# Tuning a minibinder against a cupin protein

The target is a cupin domain-containing protein.

Target sequence: MFCKSNSKKYKDLLPGIGMKAVVYGEKTLMTEFLLKCGSVLPPHEHIHEQTGYLVSGKILLTFEGETYEVNPGDSWNIPGGVIHSAEALEDSVAIEVFTPRREEYLE

Starting binder: GEEEENMIIYMKLSDDNGNEEFYRLRLVGVGELAYEFFEFEKKQRKKLAKRKKMKLSVEIEFEDDDN

This is the structural model for those sequences.
Amino acid sequence: MFCKSNSKKYKDLLPGIGMKAVVYGEKTLMTEFLLKCGSVLPPHEHIHEQTGYLVSGKILLTFEGETYEVNPGDSWNIPGGVIHSAEALEDSVAIEVFTPRREEYLE
Amino acid sequence: GEEEENMIIYMKLSDDNGNEEFYRLRLVGVGELAYEFFEFEKKQRKKLAKRKKMKLSVEIEFEDDDN
């Protein structure tokens, strides 16, 4: 599957946070998140493991009792069932890959 | 001792052929953002159920860490 950068629109997830399902296969889903400066993804967990990469901006990412200042080029892996939260310190763009696929995010 | 800090949402998709798909979301610190997050996730799951011709059921539990 191939996806051009402007071929899909963001869904409004929370105030200041947009999410776009970019590409997916049988086992994984790649998403792109836009986080406006000051936006918050509250503490939560789900069954899906996620691997992320910060494309631009700056976020505070909290999981497993630690808070990380994430800069462009940094990456993370959060196992399924692990509580995590995020706060955007700047307008930010993040990629997150989920496994299993978050079926509800597919068209 | 009744601190309600976590809301656990179980969503199940099922059909008449015995197929089931489970989704669990735990939200820490019940509040406006947690409610909005739950509503967004439920909306996506409802759309998925429709596309797959499955039924959606939702169960909500509140978790207390003290015994």
């Amino acid at each position: 599957m191939f996806c051009k950068s402007n071929s899909k629109k963001y869904k409004d997830l929370l105030p200041g946070i947009g999410m776009k399902a970019v590409v997916y296969g049988e086992k994984t889903l790649m998403t792109e998140f836009l986080l406006k400066c000051g936006s918050v993804l509250p503490p939560h967990e789900h069954i899906h493991e996620q691997t992320g990469y910060l494309v631009s901006g700056k976020i505070l990412l909290t999981f497993e009792g630690e808070t990380y200042e994430v800069n462009p080029g940094d990456s993370w892996n959060i196992p399924g069932g692990v509580i995590h939260s995020a706060e955007a310190l700047e307008d930010s763009v993040a990629i997150e890959v989920f496994t299993p696929r978050r079926e509800e995010y597919l068209e | 001792g009744e601190e309600e800090e976590n809301m656990i949402i179980y969503m199940k998709l099922s059909d008449d052929n015995g197929n089931e798909e489970f989704y669990r979301l735990r939200l820490v610190g019940v509040g406006e953002l947690a409610y909005e997050f739950f509503e967004f996730e439920k909306k996506q799951r409802k759309k998925l159920a429709k596309r797959k011709k499955m039924k959606l059921s939702v169960e909500i539990e509140f978790e207390d860490d003290d015994n």

Every structure here is a computed model, and every binding outcome is a prediction rather than a measurement.

## The binder's second strand and helix

Problem: Where does the binder variant L25→F, E41→Y land relative to the starting design, our first reference?

Solution: Far below it in predicted binding. In the reference, binder L25 rests against target H44, while binder E41 forms a salt bridge with target R102 and a hydrogen bond with target Y105. Tyrosine cannot supply that charge pairing, which may matter, but the variant cannot be placed reliably, so its contacts are unknown.

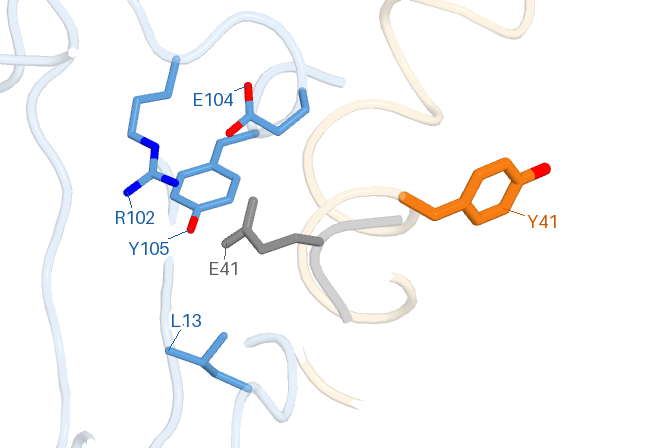
E41→Y overlaid on the reference pose, with the old side chain gray, the new one orange, and target L13, R102, E104 and Y105 blue. The close-ups each come from a single predicted structure, whose polar contacts are dashed; the text follows the consensus of the predictions, so the two can differ.

Problem: Do L27→I and R45→V make a better or a worse binder?

Solution: A far better one, by prediction, and it becomes the reference. Binder V45 gives up arginine's salt bridge to target E104 but still touches it, and position 27 remains marginal. Binder F37 gains target L14, while binder Y23 trades target H48 and R102 for E103. The helix may sit better, though neither mutation can be credited alone.

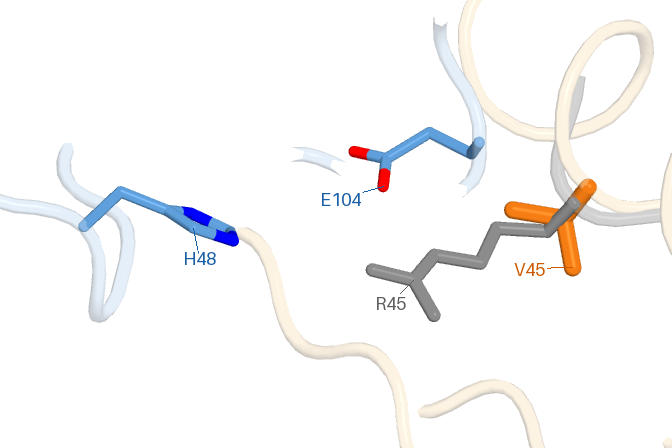
R45→V beside target H48 and E104.

Problem: What do the binder mutations L13→I, L25→I and E36→Q do to binding?

Solution: They enhance predicted binding, and all three carry forward into the new reference. Binder position 13 has no lasting target contact, I25 only grazes target H44 where leucine packed, and Q36 keeps target P15. These contacts don't explain the gain.

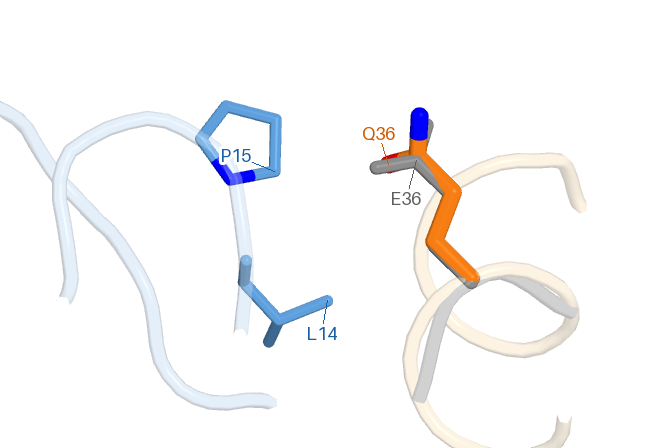
E36→Q beside target L14 and P15.

## Around target P43 and H44

Problem: Which label fits V28→S with F37→Y: beneficial, detrimental or neutral?

Solution: Detrimental, in the prediction. Binder S28 keeps the backbone hydrogen bond to target P43 but loses target I83. Binder Y37 retains the ring's packing and adds a hydrogen bond to target H44. Lost nonpolar contact or the cost of burying a hydroxyl may outweigh that bond.

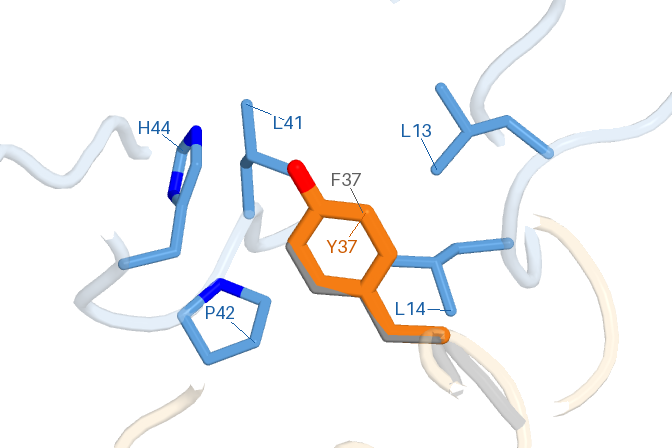
F37→Y among target L13, L14, L41, P42 and H44.

Problem: Where does the M7→I, V28→A variant land relative to the reference?

Solution: Far below it, as modelled. Binder position 7 has no stable target contact either way. A28, like serine, holds target P43 but loses I83, suggesting that small side chains cannot span this patch. An effect of I7 on the binder's fold is also possible.

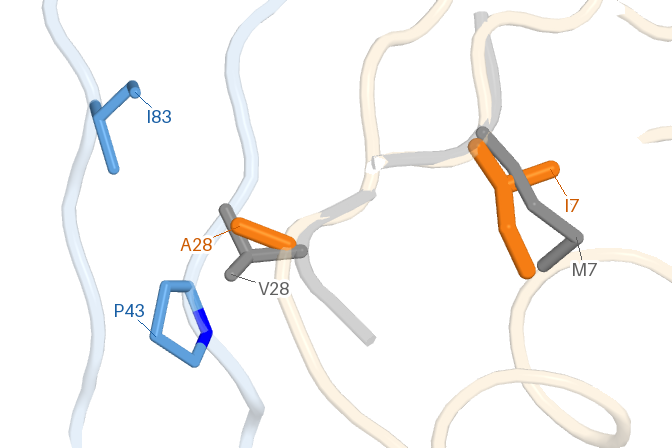
V28→A and M7→I, with target P43 and I83.

## The binder's aromatic contacts and outlying positions

Problem: Is the binder better or worse with Y23→G, F37→Y and F40→L?

Solution: It is predicted to be far worse. In the reference, binder Y23 lies against target E103 and E104, binder F37 fills a largely hydrophobic patch, and binder F40 spans target K11, D12, L13, M19 and Y105. Removing two rings plausibly costs packing, but there is no dependable model of the new contacts.

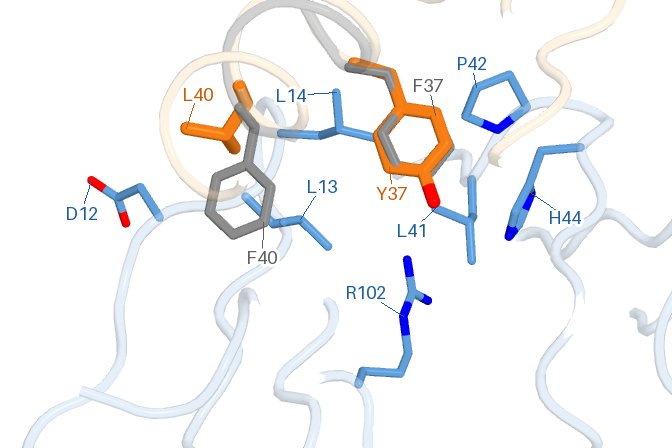
F37→Y and F40→L with target D12, L13, L14, L41, P42, H44 and R102.

Problem: How do E3→K and D64→Y affect binding?

Solution: They leave predicted binding about the same, and the reference stays. Neither binder position, one in a loop and one in the third strand, steadily engages the target before or after.

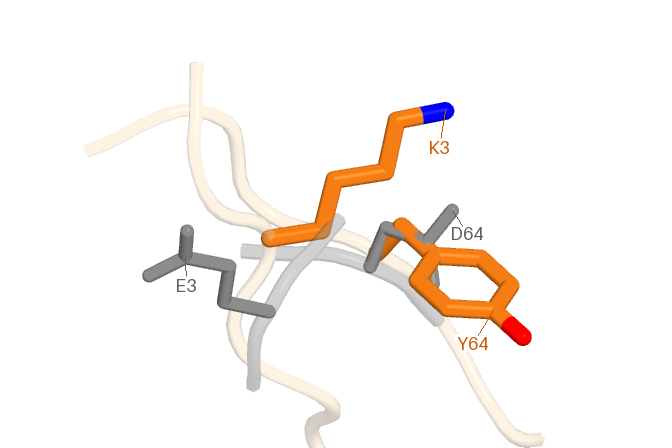
E3→K and D64→Y, with no target residue near enough to draw.

## Facing target R102 to Y105

Problem: Are Y23→N and E41→A together beneficial, detrimental or neutral?

Solution: Strongly detrimental to computed binding. Binder N23 replaces ring packing with a hydrogen bond to target E104, and binder A41 loses the links to target R102 and Y105. Binder F40 and Q44 also shed some packing. These losses apparently outweigh a new salt bridge from binder R51 to target E107.

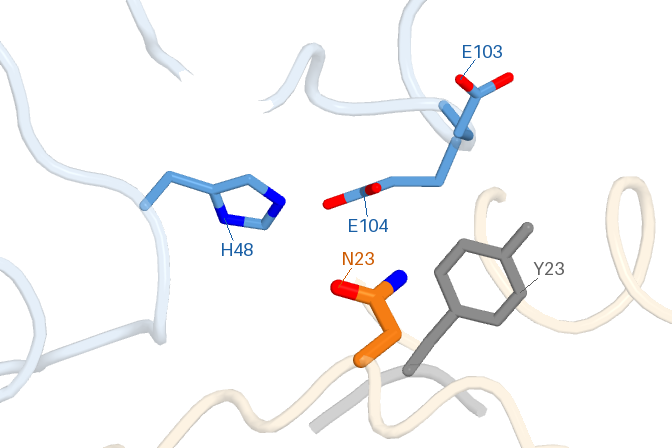
Y23→N beside target H48, E103 and E104.

Problem: Where do M7→I, Y23→F and F62→Y put the design relative to the reference?

Solution: Below it, by prediction. Without the hydroxyl, binder F23 keeps target E104 but loses E103. That may contribute, although binder positions 7 and 62, which lack steady target contacts, could act through the fold.

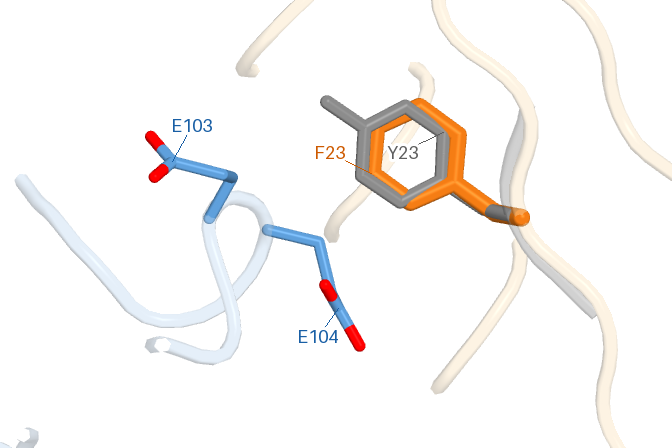
Y23→F beside target E103 and E104.

Problem: Do I25→Y and Q36→D give a better or a worse binder?

Solution: A worse one, in the model. Binder Y25 makes a hydrogen bond to target E104 that isoleucine lacked, while the shorter D36 on the helix only brushes target P15. Looser packing there, or a poor fit for the bulky ring, could be responsible.

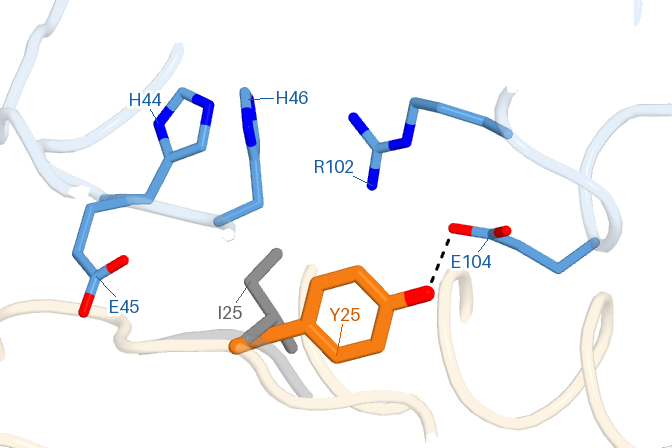
I25→Y among target H44, E45, H46, R102 and E104.

## The strand edge at target E45 and the neighbouring helix

Problem: What happens to binding with R24→L, I25→N and V28→L?

Solution: Predicted binding is greatly impaired. Binder L24 cannot make arginine's salt bridge to target E45, and binder Y23 slips off target E103. Position 25 stays peripheral and L28 preserves valine's contacts, so the missing charge pair is a plausible cause, though it is not isolated.

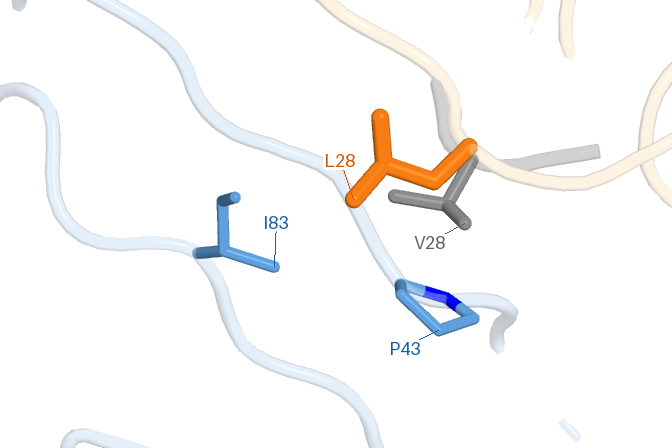
V28→L beside target P43 and I83.

Problem: Which describes R24→P with D66→K: beneficial, detrimental or neutral?

Solution: Detrimental, as computed. Binder P24 loses the salt bridge to target E45 and merely skims target I47. Proline may also distort the strand. Binder loop position 66 makes no persistent target contact in either form.

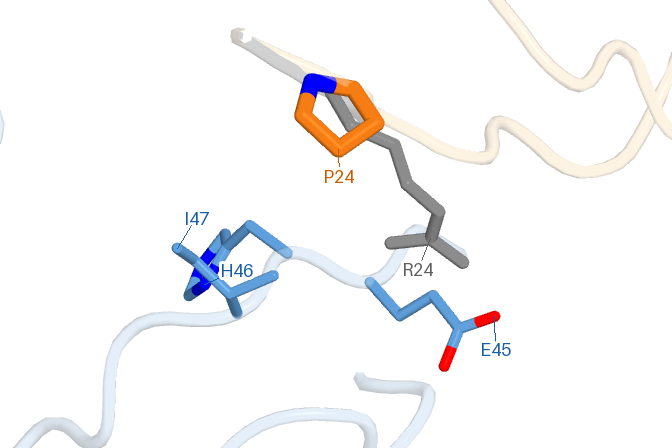
R24→P beside target E45, H46 and I47.

Problem: Where does the V28→K, L33→M, R51→A variant stand against the reference?

Solution: Below it in expected binding. Binder K28 retains valine's contacts, but M33 loses target V40. Binder A51 gives up both a hydrogen bond to the backbone of target L106 and contact with target E107. The helix may therefore be held less well at both ends.

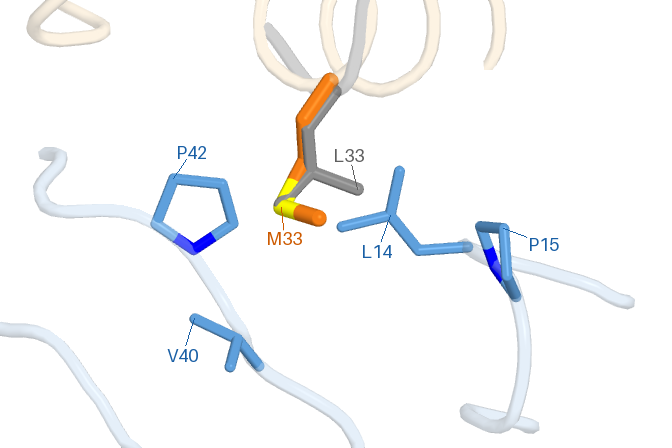
L33→M among target L14, P15, V40 and P42.

Problem: Would R26→L and Q44→I make this binder better or worse?

Solution: Worse, the prediction says. Binder L26 keeps the backbone hydrogen bond to target E45 but loses the salt bridge. Binder I44 still meets target E104 and Y105 but cannot hydrogen-bond to target K11. Elsewhere, binder L33 gains target P15 and binder L48 loses target E103. Nonpolar contact seems an incomplete substitute for the polar links.

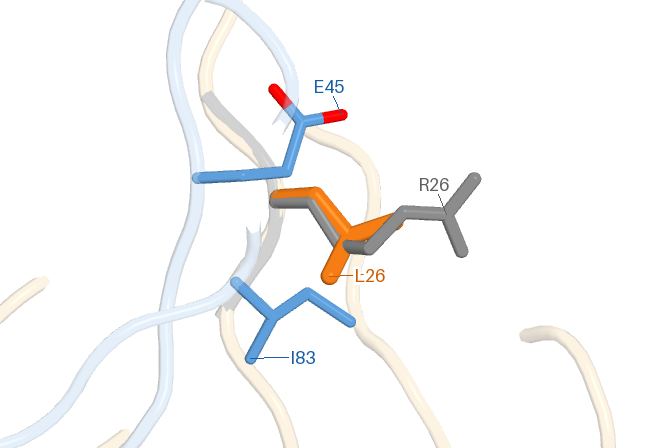
R26→L beside target E45 and I83.

Problem: What does R24→P do to binding when paired with Q36→M?

Solution: The pair severely impairs modelled binding. Binder P24 again forfeits the salt bridge to target E45, while M36 touches target P15 as glutamine does. The contacts don't explain why this drop exceeds that of the earlier proline variant.

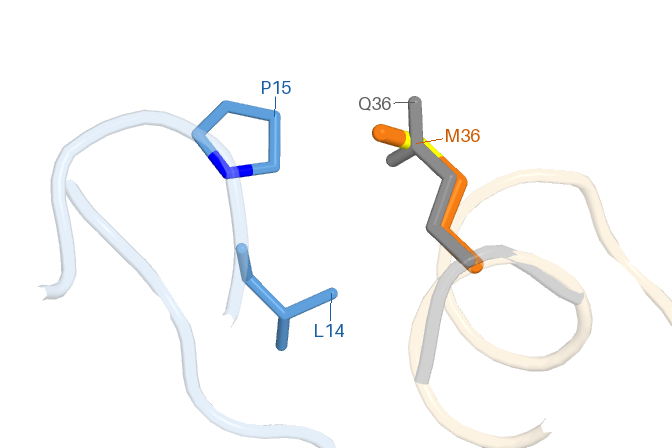
Q36→M beside target L14 and P15.

Problem: Is I27→H with L33→G beneficial, detrimental or neutral?

Solution: Highly detrimental, by prediction. Binder position 27 only grazes target P43 and H44 either way. Binder G33 loses target V40 and scarcely reaches target L14 and P42. Glycine removes a hydrophobic side chain and may also destabilize the helix.

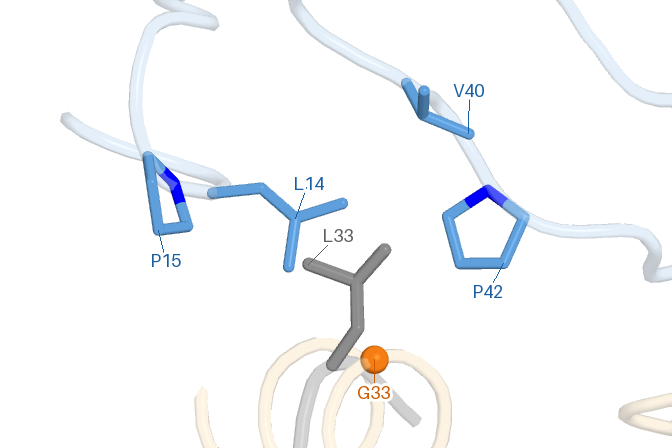
L33→G among target L14, P15, V40 and P42.

## The whole interface

The best design carries L13→I, L25→I, L27→I, E36→Q and R45→V. Its interface is modelled with confidence, and it is predicted to bind far better than the start.

Final binder: GEEEENMIIYMKISDDNGNEEFYRIRIVGVGELAYQFFEFEKKQVKKLAKRKKMKLSVEIEFEDDDN

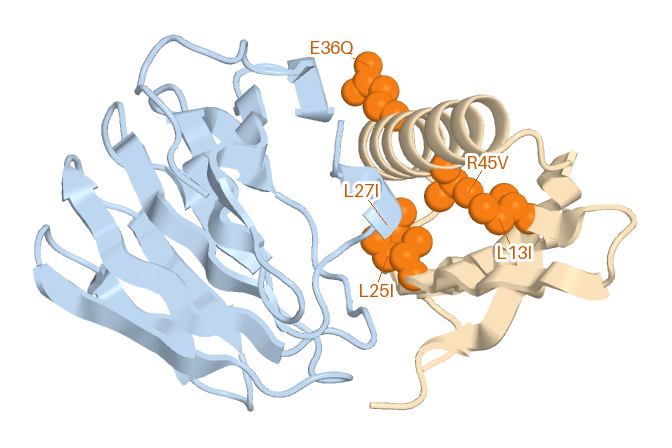
The final complex, with the target pale blue, the binder pale orange and side chains that differ from the start as orange spheres.

Because every variant combines mutations, preferences at single positions are inferences. On the binder's strand, the predictions favor backbone pairing with target P43 and E45, arginines at 24 and 26 for target E45, valine at 28 reaching target I83, and tyrosine at 23 against target E103 and E104.

On the binder's helix, they favor hydrophobic L33, F37 and F40 over the patch around target L13, L14 and P42, with Q36 against target P15 and V45 and L48 against target E104. Polar links complete the face: binder E41 to target R102 and Y105, binder Q44 to target K11, and binder R51 to the backbone of target L106.

They disfavor proline in the strand, glycine or other small residues at packing positions, and removing the charge partners of target E45 and R102. In these models, an added hydrogen bond does not make up for losing that core.